Engineer: The target is a DUF2249 domain-containing protein from Chloroflexota: MNTQILADKIIELTEHFNRYVFDHPEILDRIPNKAVLVLLDVDDPEFNLANLELAEATPLSAGGQRVHIKMKKQMRTIRQVHWEADIQPTPQLA

The starting design is a 65-residue minibinder: SERVYLLIEYEDDRTRREVLALLAAMSVIYLDGPDGIKVLIDRDKAEELIEELRRIFGSRIRISE

Folding the sequences together gives this model.
Amino acid sequence: MNTQILADKIIELTEHFNRYVFDHPEILDRIPNKAVLVLLDVDDPEFNLANLELAEATPLSAGGQRVHIKMKKQMRTIRQVHWEADIQPTPQLA
Amino acid sequence: SERVYLLIEYEDDRTRREVLALLAAMSVIYLDGPDGIKVLIDRDKAEELIEELRRIFGSRIRISE
Repeated sequence: MNTQILADKIIELTEHFNRYVFDHPEILDRIPNKAVLVLLDVDDPEFNLANLELAEATPLSAGGQRVHIKMKKQMRTIRQVHWEADIQPTPQLA
Repeated sequence: SERVYLLIEYEDDRTRREVLALLAAMSVIYLDGPDGIKVLIDRDKAEELIEELRRIFGSRIRISE
């Protein structure tokens, strides 16, 4: 995936996620303090692969963890676009 | 525990882009709106954010609650 296209989509998803948070601020209680958010689009596996590779190539600071946020575009009544977010638990290491 | 909303006004588009980039890098929850950049943040962290923004941008921005 082209680096410019990847960056543009990350920005787009971030803006949608932030709008969701403004509408549902209680979800912040489920996000760890030092979380690095990796936004994924459930309908775009090529983007997800590229963004996960980018996240894995970026070192975490001490005490940091990655949290996956799955975004799904849904069409609602009256021709409005609606985005939803689902917070993924950090995978546990054995 | 108490969340507050901040409004960040900027003098020009370059300042807008720089503020957005900083907020994204700090993982701050923001919306870029027509009246400025809105931020949703815990009150106990808001003072530190405001101080950092004023340190970097000075008079190029105006911050209100």

Where do the two meet?

Analyst: Along a helical stretch of the target. Target Phe22 is surrounded by binder Tyr5, Ile29, Leu31, Lys38 and Leu40. The backbone of binder Tyr30 hydrogen-bonds to target Asn18, and binder Arg3 pairs with target Asp29. All structures and binding changes here are computed predictions, not experimental observations.

Engineer: Each trial mutates the best binder so far, the parent sequence. V28E changes a loop valine that has no lasting contact with the target. Is the variant predicted to bind less or more avidly?

Analyst: Less avidly, and it has no reliable bound pose. The contacts don't explain the loss, though a charge may be poorly tolerated in this loop.

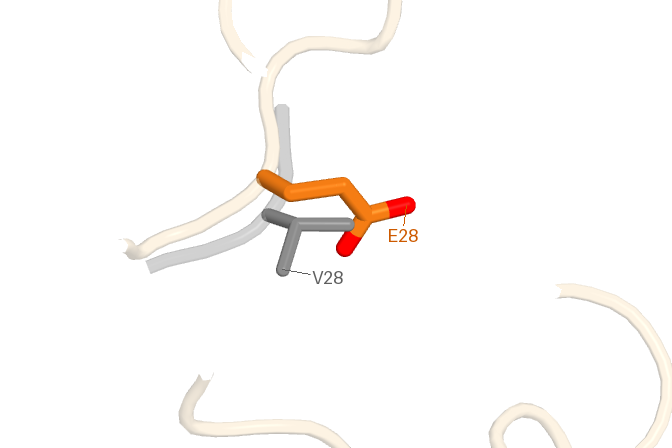
V28E, with the old side chain gray and the new one orange; target residues, blue in close-ups, are too distant to appear here. Each close-up shows one of several predicted models, with close polar atoms joined by dashes; the text goes by what most predictions agree on, which may be fewer bonds.

Engineer: Binder Val39, on strand 3, only grazes target Phe22. Would ordering V39T give me a better binder?

Analyst: No, a worse one is predicted, with uncertain placement on the target. Threonine keeps valine's shape but swaps a methyl for a hydroxyl, which may disturb the binder's own hydrophobic packing.

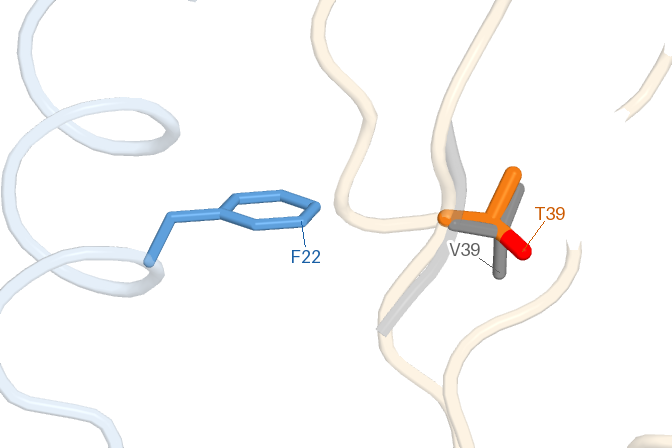
V39T beside target Phe22.

Engineer: Ile29, in a binder loop, rests against target Asn18, Val21 and Phe22. Is binding diminished in the I29L variant?

Analyst: Yes, predicted binding is diminished, and no convincing complex emerges. Leucine is just as large but branches farther from the backbone, so shape probably matters here as well as hydrophobicity.

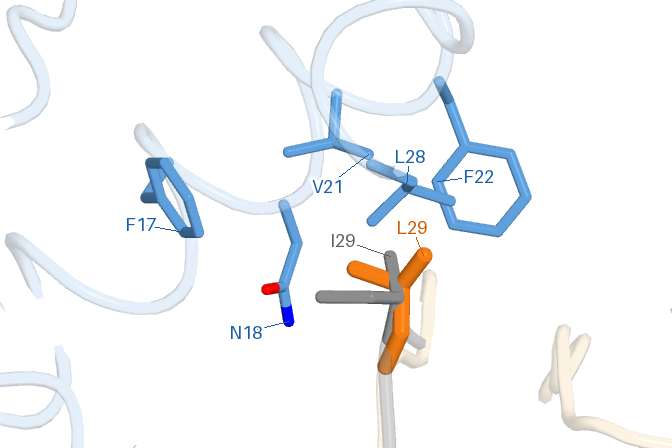
I29L among target Phe17, Asn18, Val21, Phe22 and Leu28.

Engineer: Binder Leu31, on strand 2, lies against target Asn18, Arg19 and Phe22. Assume L31Q is introduced. Is binding predicted to drop?

Analyst: Yes, it is predicted to drop, and the pose becomes uncertain. Polar glutamine probably gives up hydrophobic packing that this particular parent sequence depends on.

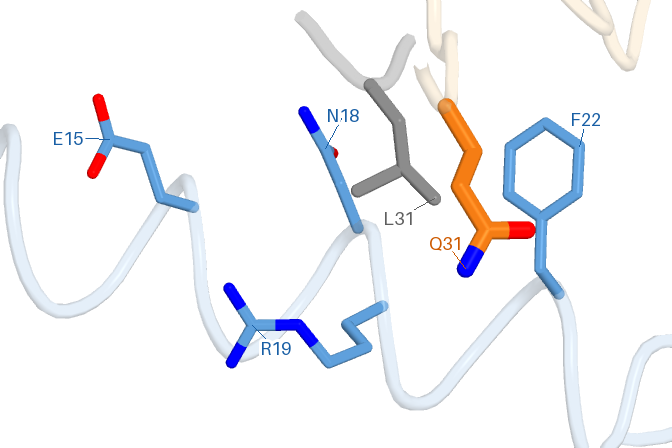
L31Q with target Glu15, Asn18, Arg19 and Phe22.

Engineer: Binder Lys38, on strand 3, touches target Phe22. What is the expected outcome of K38E?

Analyst: Probably unchanged binding, so lysine stays. Glutamate still touches that ring, and binder Leu40 adds contacts with target Val21 and Pro25 without a clear benefit. Tolerance of the reversed charge suggests that the side chain's carbon stem makes the contact.

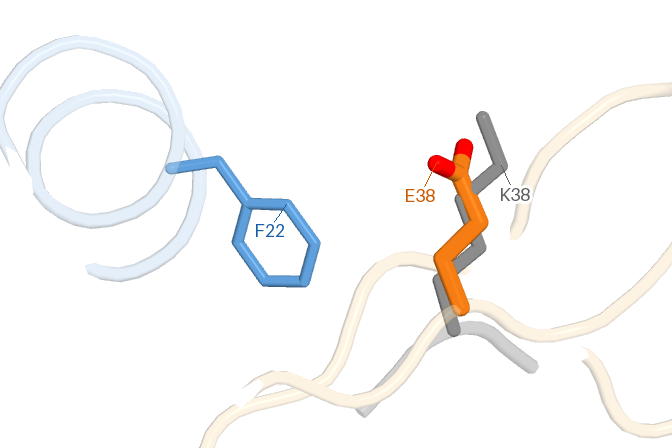
K38E beside target Phe22.

Engineer: K38R replaces the same lysine against target Phe22. Does that variant bind less or more avidly than the parent sequence?

Analyst: About equally avidly, by prediction. Arginine keeps the contact, and its larger charged head apparently adds nothing useful. The starting design remains the parent sequence.

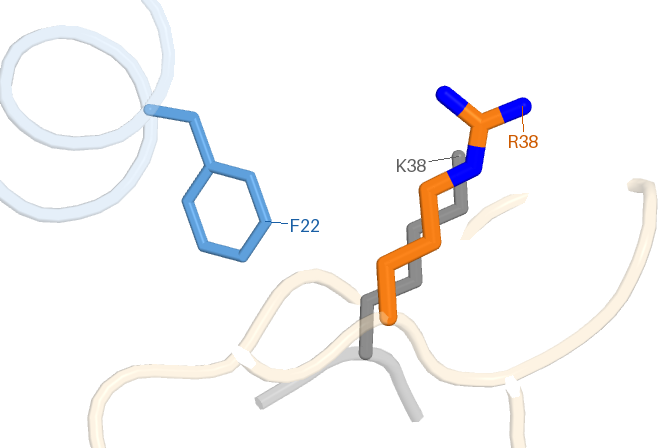
K38R beside target Phe22.

Engineer: On strand 1, binder Arg3 forms a salt bridge with target Asp29, touches target Leu28 and hydrogen-bonds to the backbone of target Pro25. Would R3K give me a better binder?

Analyst: Yes, a better predicted binder, and R3K is carried forward. Lysine keeps the salt bridge and the leucine contact, and rests against target Pro25 instead of hydrogen-bonding to it. Binder Leu40 gains target Val21 and Pro25, while binder Asp42 now lies near the like-charged target Asp29. The sheet may sit more snugly, but K38E gives the same Leu40 contacts without a gain, so the cause is unclear.

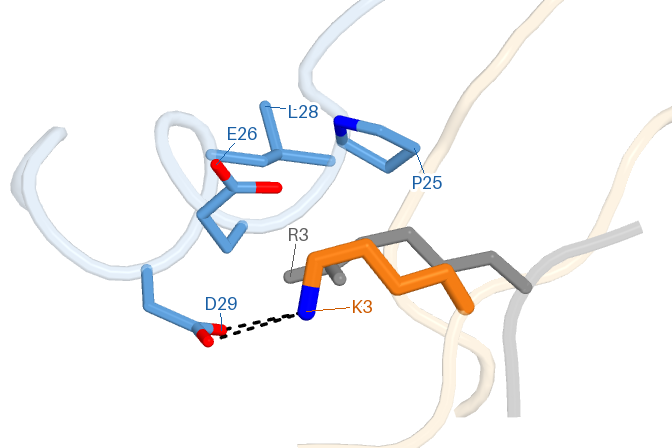
R3K with target Pro25, Glu26, Leu28 and Asp29.

Engineer: Binder Tyr30, on strand 2, makes that backbone hydrogen bond to target Asn18. Is binding diminished with Y30F?

Analyst: Yes, predicted binding is greatly diminished, and the binder cannot be placed with confidence. The backbone bond doesn't explain this, since phenylalanine could make it too. Only the hydroxyl is removed, so it may support the binder's local structure.

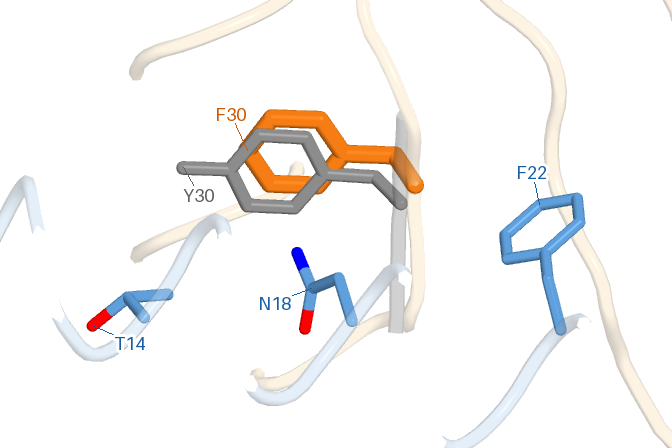
Y30F with target Thr14, Asn18 and Phe22.

Engineer: Binder Ile41, on strand 3, just brushes target Leu28. If I41Y is introduced, is binding predicted to drop?

Analyst: Yes, predicted to drop, so isoleucine stays. Tyrosine finds no persistent target contact despite its size. Like binder Val39, this residue may mainly serve the fold, where a bulky ring could fit poorly.

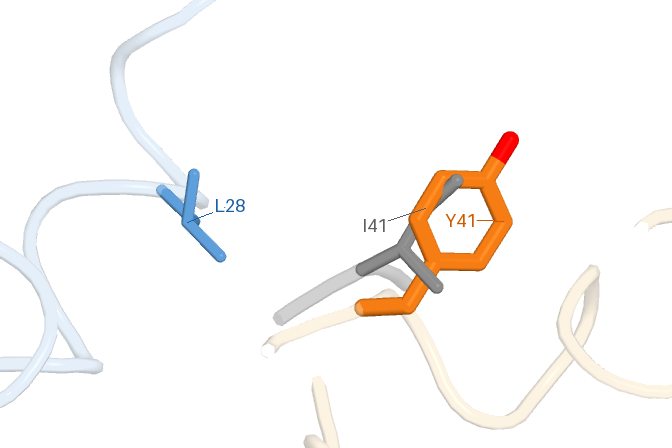
I41Y near target Leu28.

Engineer: Binder Ala24, on helix 1, has no stable contact with the target. What is the expected outcome of A24L?

Analyst: Probably much improved binding, and the parent sequence becomes R3K+A24L. Leucine reaches target Thr14. Nearby, binder Ser27 now touches target Leu37 and hydrogen-bonds to its backbone. The longer hydrophobic side chain plausibly fills a gap and settles the adjoining loop against the target's strand.

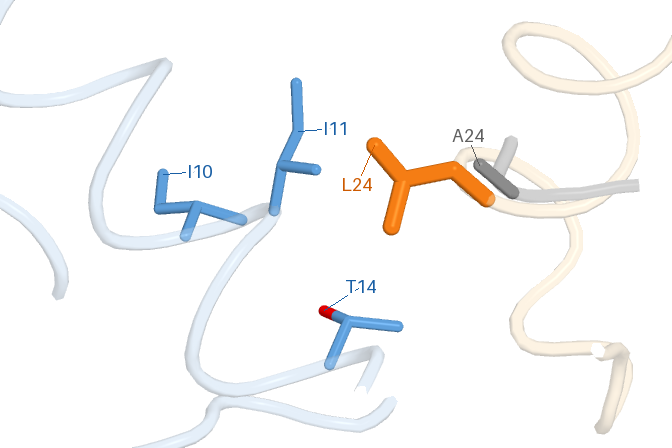
A24L with target Ile10, Ile11 and Thr14.

Engineer: Binder Asp42, on strand 3, sits near target Asp29. Does the D42K variant bind less or more avidly?

Analyst: More avidly in the prediction, so D42K joins the parent sequence. Lysine hydrogen-bonds to the backbones of target Leu28 and Ile31 and to target Asn33, and it leans on that leucine. Binder Asp44 gains a hydrogen bond to the same asparagine, while binder Lys45 settles against it and shifts its own bond to the backbone. The likely benefit is twofold: charge repulsion disappears, and the target's carbonyl oxygens gain a donor.

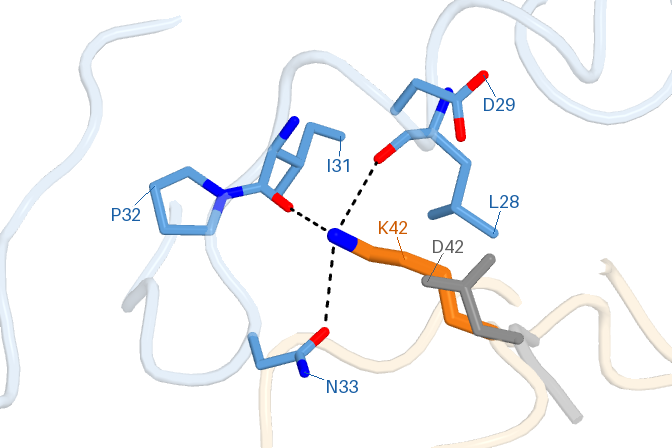
D42K with target Leu28, Asp29, Ile31, Pro32 and Asn33.

Engineer: Binder Lys3 touches target Pro25 and Leu28 and pairs with target Asp29. Is binding diminished if K3R restores arginine?

Analyst: No, predicted binding is essentially undiminished, though lysine is retained. Arginine keeps those contacts and adds target Glu26. Lysine's earlier advantage therefore seems to depend on context, and with binder Leu24 and Lys42 present, either positive residue serves.

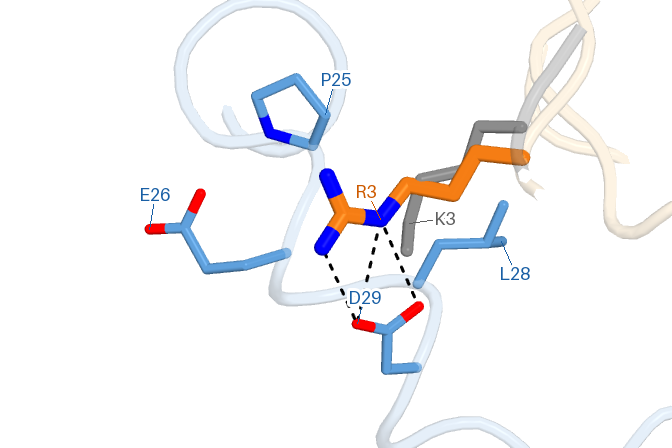
K3R with target Pro25, Glu26, Leu28 and Asp29.

Engineer: Ser27, in the binder loop, contacts target Val36 and Leu37 and hydrogen-bonds to the latter's backbone. Assuming S27A, is binding predicted to drop?

Analyst: Yes, it is predicted to drop, so serine stays. Alanine only skims target Ala35. Binder Tyr30 loses a contact with target Thr14, and binder Asp44 loses its bond to target Asn33. A new hydrogen bond from binder Ser1 to target Asp29 doesn't compensate. The hydroxyl at position 27 probably fastens the loop to the target's strand.

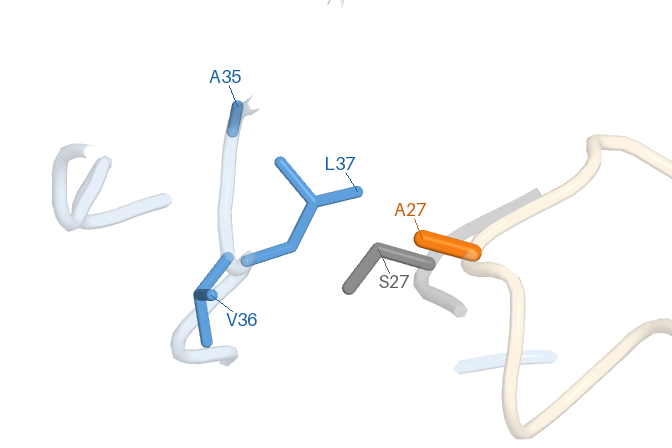
S27A with target Ala35, Val36 and Leu37.

Engineer: Binder Lys42 bonds to target Asn33 and to the backbones of target Leu28 and Ile31. What outcome is expected from K42R?

Analyst: Probably unchanged binding, and the parent sequence stands. Arginine still touches target Leu28 and bonds to target Asn33, but lacks both backbone bonds. Binder Asp44 and Lys45 each lose an interaction with that asparagine, while binder Ser1 bonds to target Asp29. A long, positive donor may matter more than the exact network.

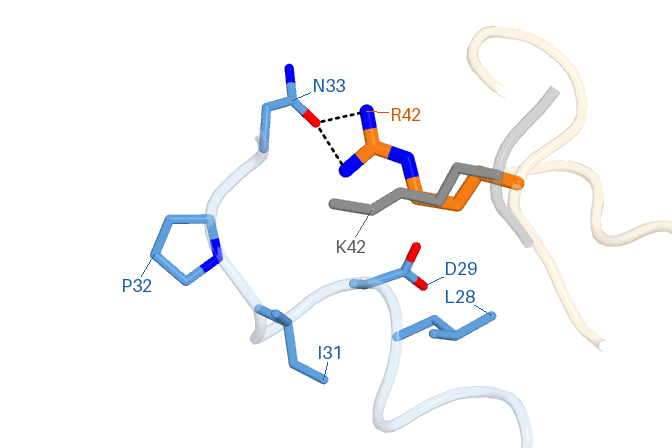
K42R with target Leu28, Asp29, Ile31, Pro32 and Asn33.

Engineer: Binder Lys38 still lies against target Phe22. Would ordering K38L give me a better binder than I have now?

Analyst: No, an equivalent one is predicted, so it isn't adopted. Leucine touches the same ring, as lysine, glutamate and arginine do. A few side-chain carbons seem to be enough here, whatever the charge.

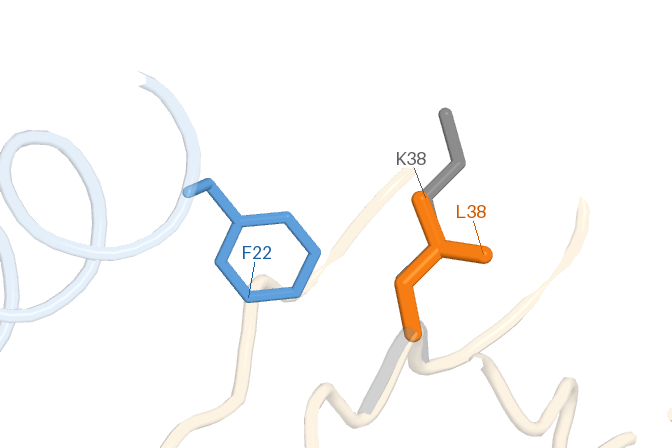
K38L beside target Phe22.

Engineer: Binder Gly33, on strand 2, makes no sustained target contact. Is binding diminished in the G33E variant?

Analyst: No, modelled binding is about the same, and glycine stays. Glutamate forms a salt bridge with target Arg19. Such a pair may earn little at an exposed edge, where water already satisfies both charges.

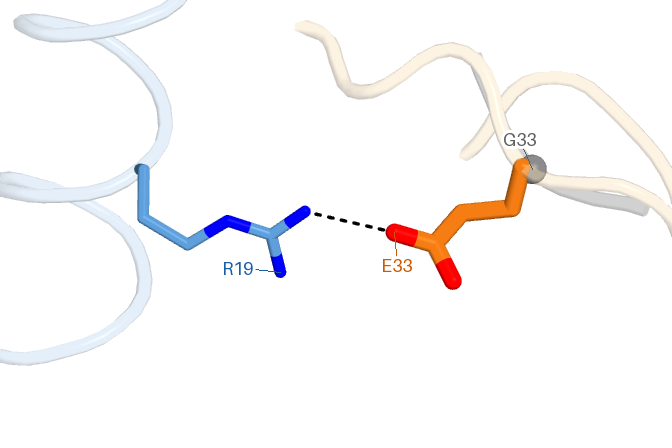
G33E beside target Arg19.

Engineer: Binder Leu31 still contacts target Asn18, Arg19 and Phe22. Suppose L31Q goes into the current parent sequence. Is binding predicted to drop?

Analyst: No, it is predicted to stay level, and leucine is kept. Glutamine retains only the contact with target Phe22. The same mutation harms the starting design, so the broader interface can presumably absorb a local loss of packing that the earlier one cannot.

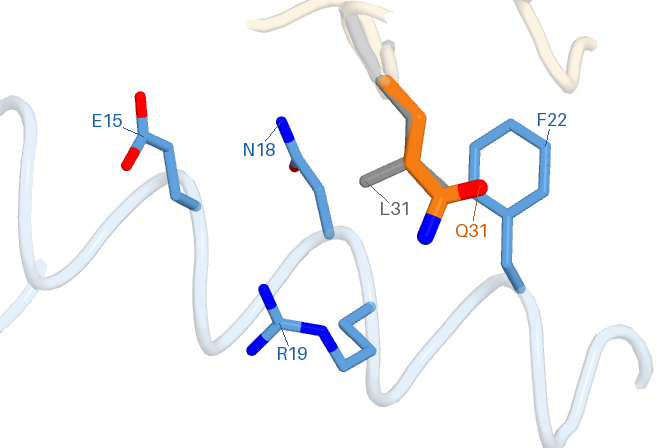
L31Q with target Glu15, Asn18, Arg19 and Phe22.

Engineer: Binder Ile29 now touches target Phe17 as well as Asn18, Val21 and Phe22. What is the expected outcome of I29V?

Analyst: Probably unchanged binding, so isoleucine remains. Valine loses target Phe17 but holds the others, and binder Ser1 bonds to target Asp29. Valine shares isoleucine's branching next to the backbone, which may be why it fares better than leucine. However, I29L belongs to a different parent sequence, so the comparison is imperfect.

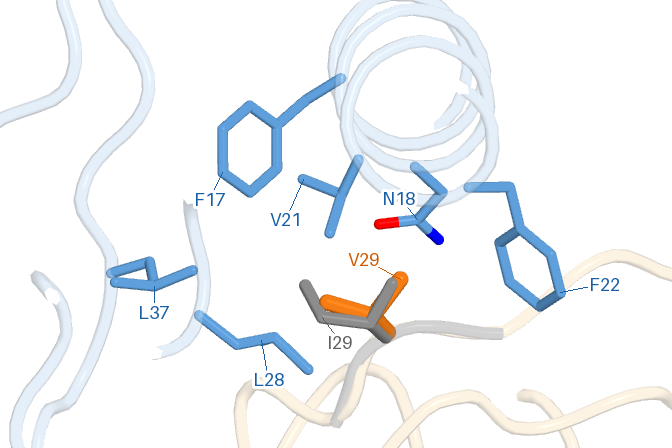
I29V among target Phe17, Asn18, Val21, Phe22, Leu28 and Leu37.

Engineer: Binder Leu24 rests on target Thr14. Does the L24V variant bind less or more avidly than the parent sequence?

Analyst: Less avidly, as computed. Valine makes no lasting target contact, binder Ser27 loses its packing against target Leu37, and binder Tyr30 parts from target Thr14. Both alanine and valine fall short, suggesting that this position needs leucine's reach.

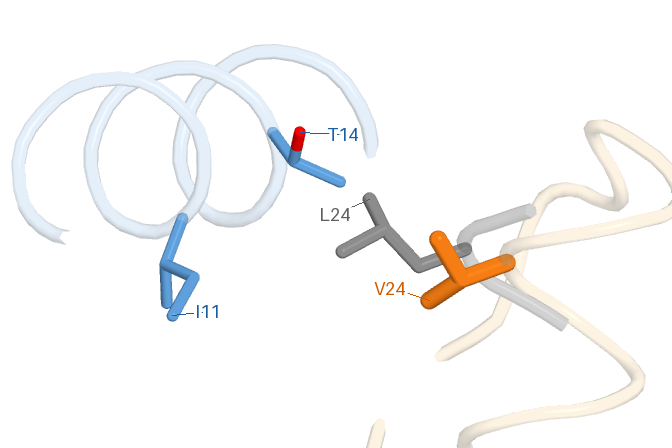
L24V with target Ile11 and Thr14.

Engineer: Which design is best overall?

Analyst: R3K+A24L+D42K, which has a confidently modelled interface and far better predicted binding than the start. Its sequence is: SEKVYLLIEYEDDRTRREVLALLLAMSVIYLDGPDGIKVLIKRDKAEELIEELRRIFGSRIRISE

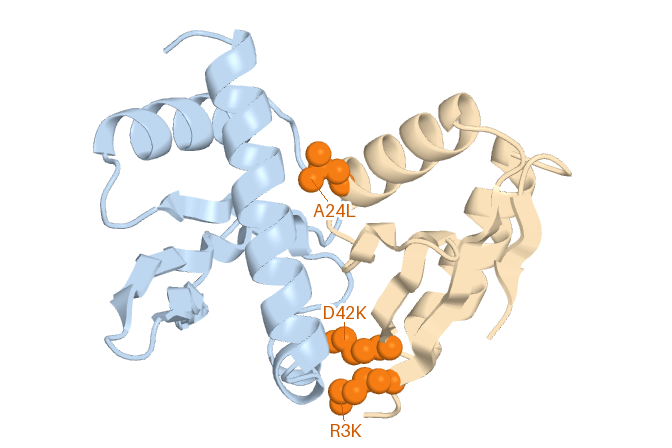
The whole final complex, with the target pale blue, the binder pale orange and the R3K+A24L+D42K side chains as orange spheres.

Engineer: What does this target want from a binder?

Analyst: The predictions favor a hydrophobic center around target Val21 and Phe22, supplied by binder Tyr5, Ile29, Leu31 and Leu40, with support on both sides. On one side, they favor binder Leu24 reaching target Thr14, binder Ser27 bonding to the backbone of target Leu37, and binder Tyr30, hydroxyl intact, beside target Asn18. On the other, they favor lysine or arginine at binder positions 3 and 42, facing the target's Asp29 and its loop through Asn33.

With both sides engaged, the binder tolerates valine at 29 or glutamine at 31. Position 38 is permissive, and an extra salt bridge from 33 brings no predicted gain. In the binder, the predictions argue against short side chains at 24, removing the hydroxyl at 27 or 30, and negative charge at 28 or 42. They also disfavor leucine at 29, threonine at 39 and tyrosine at 41, at least while the interface is narrower.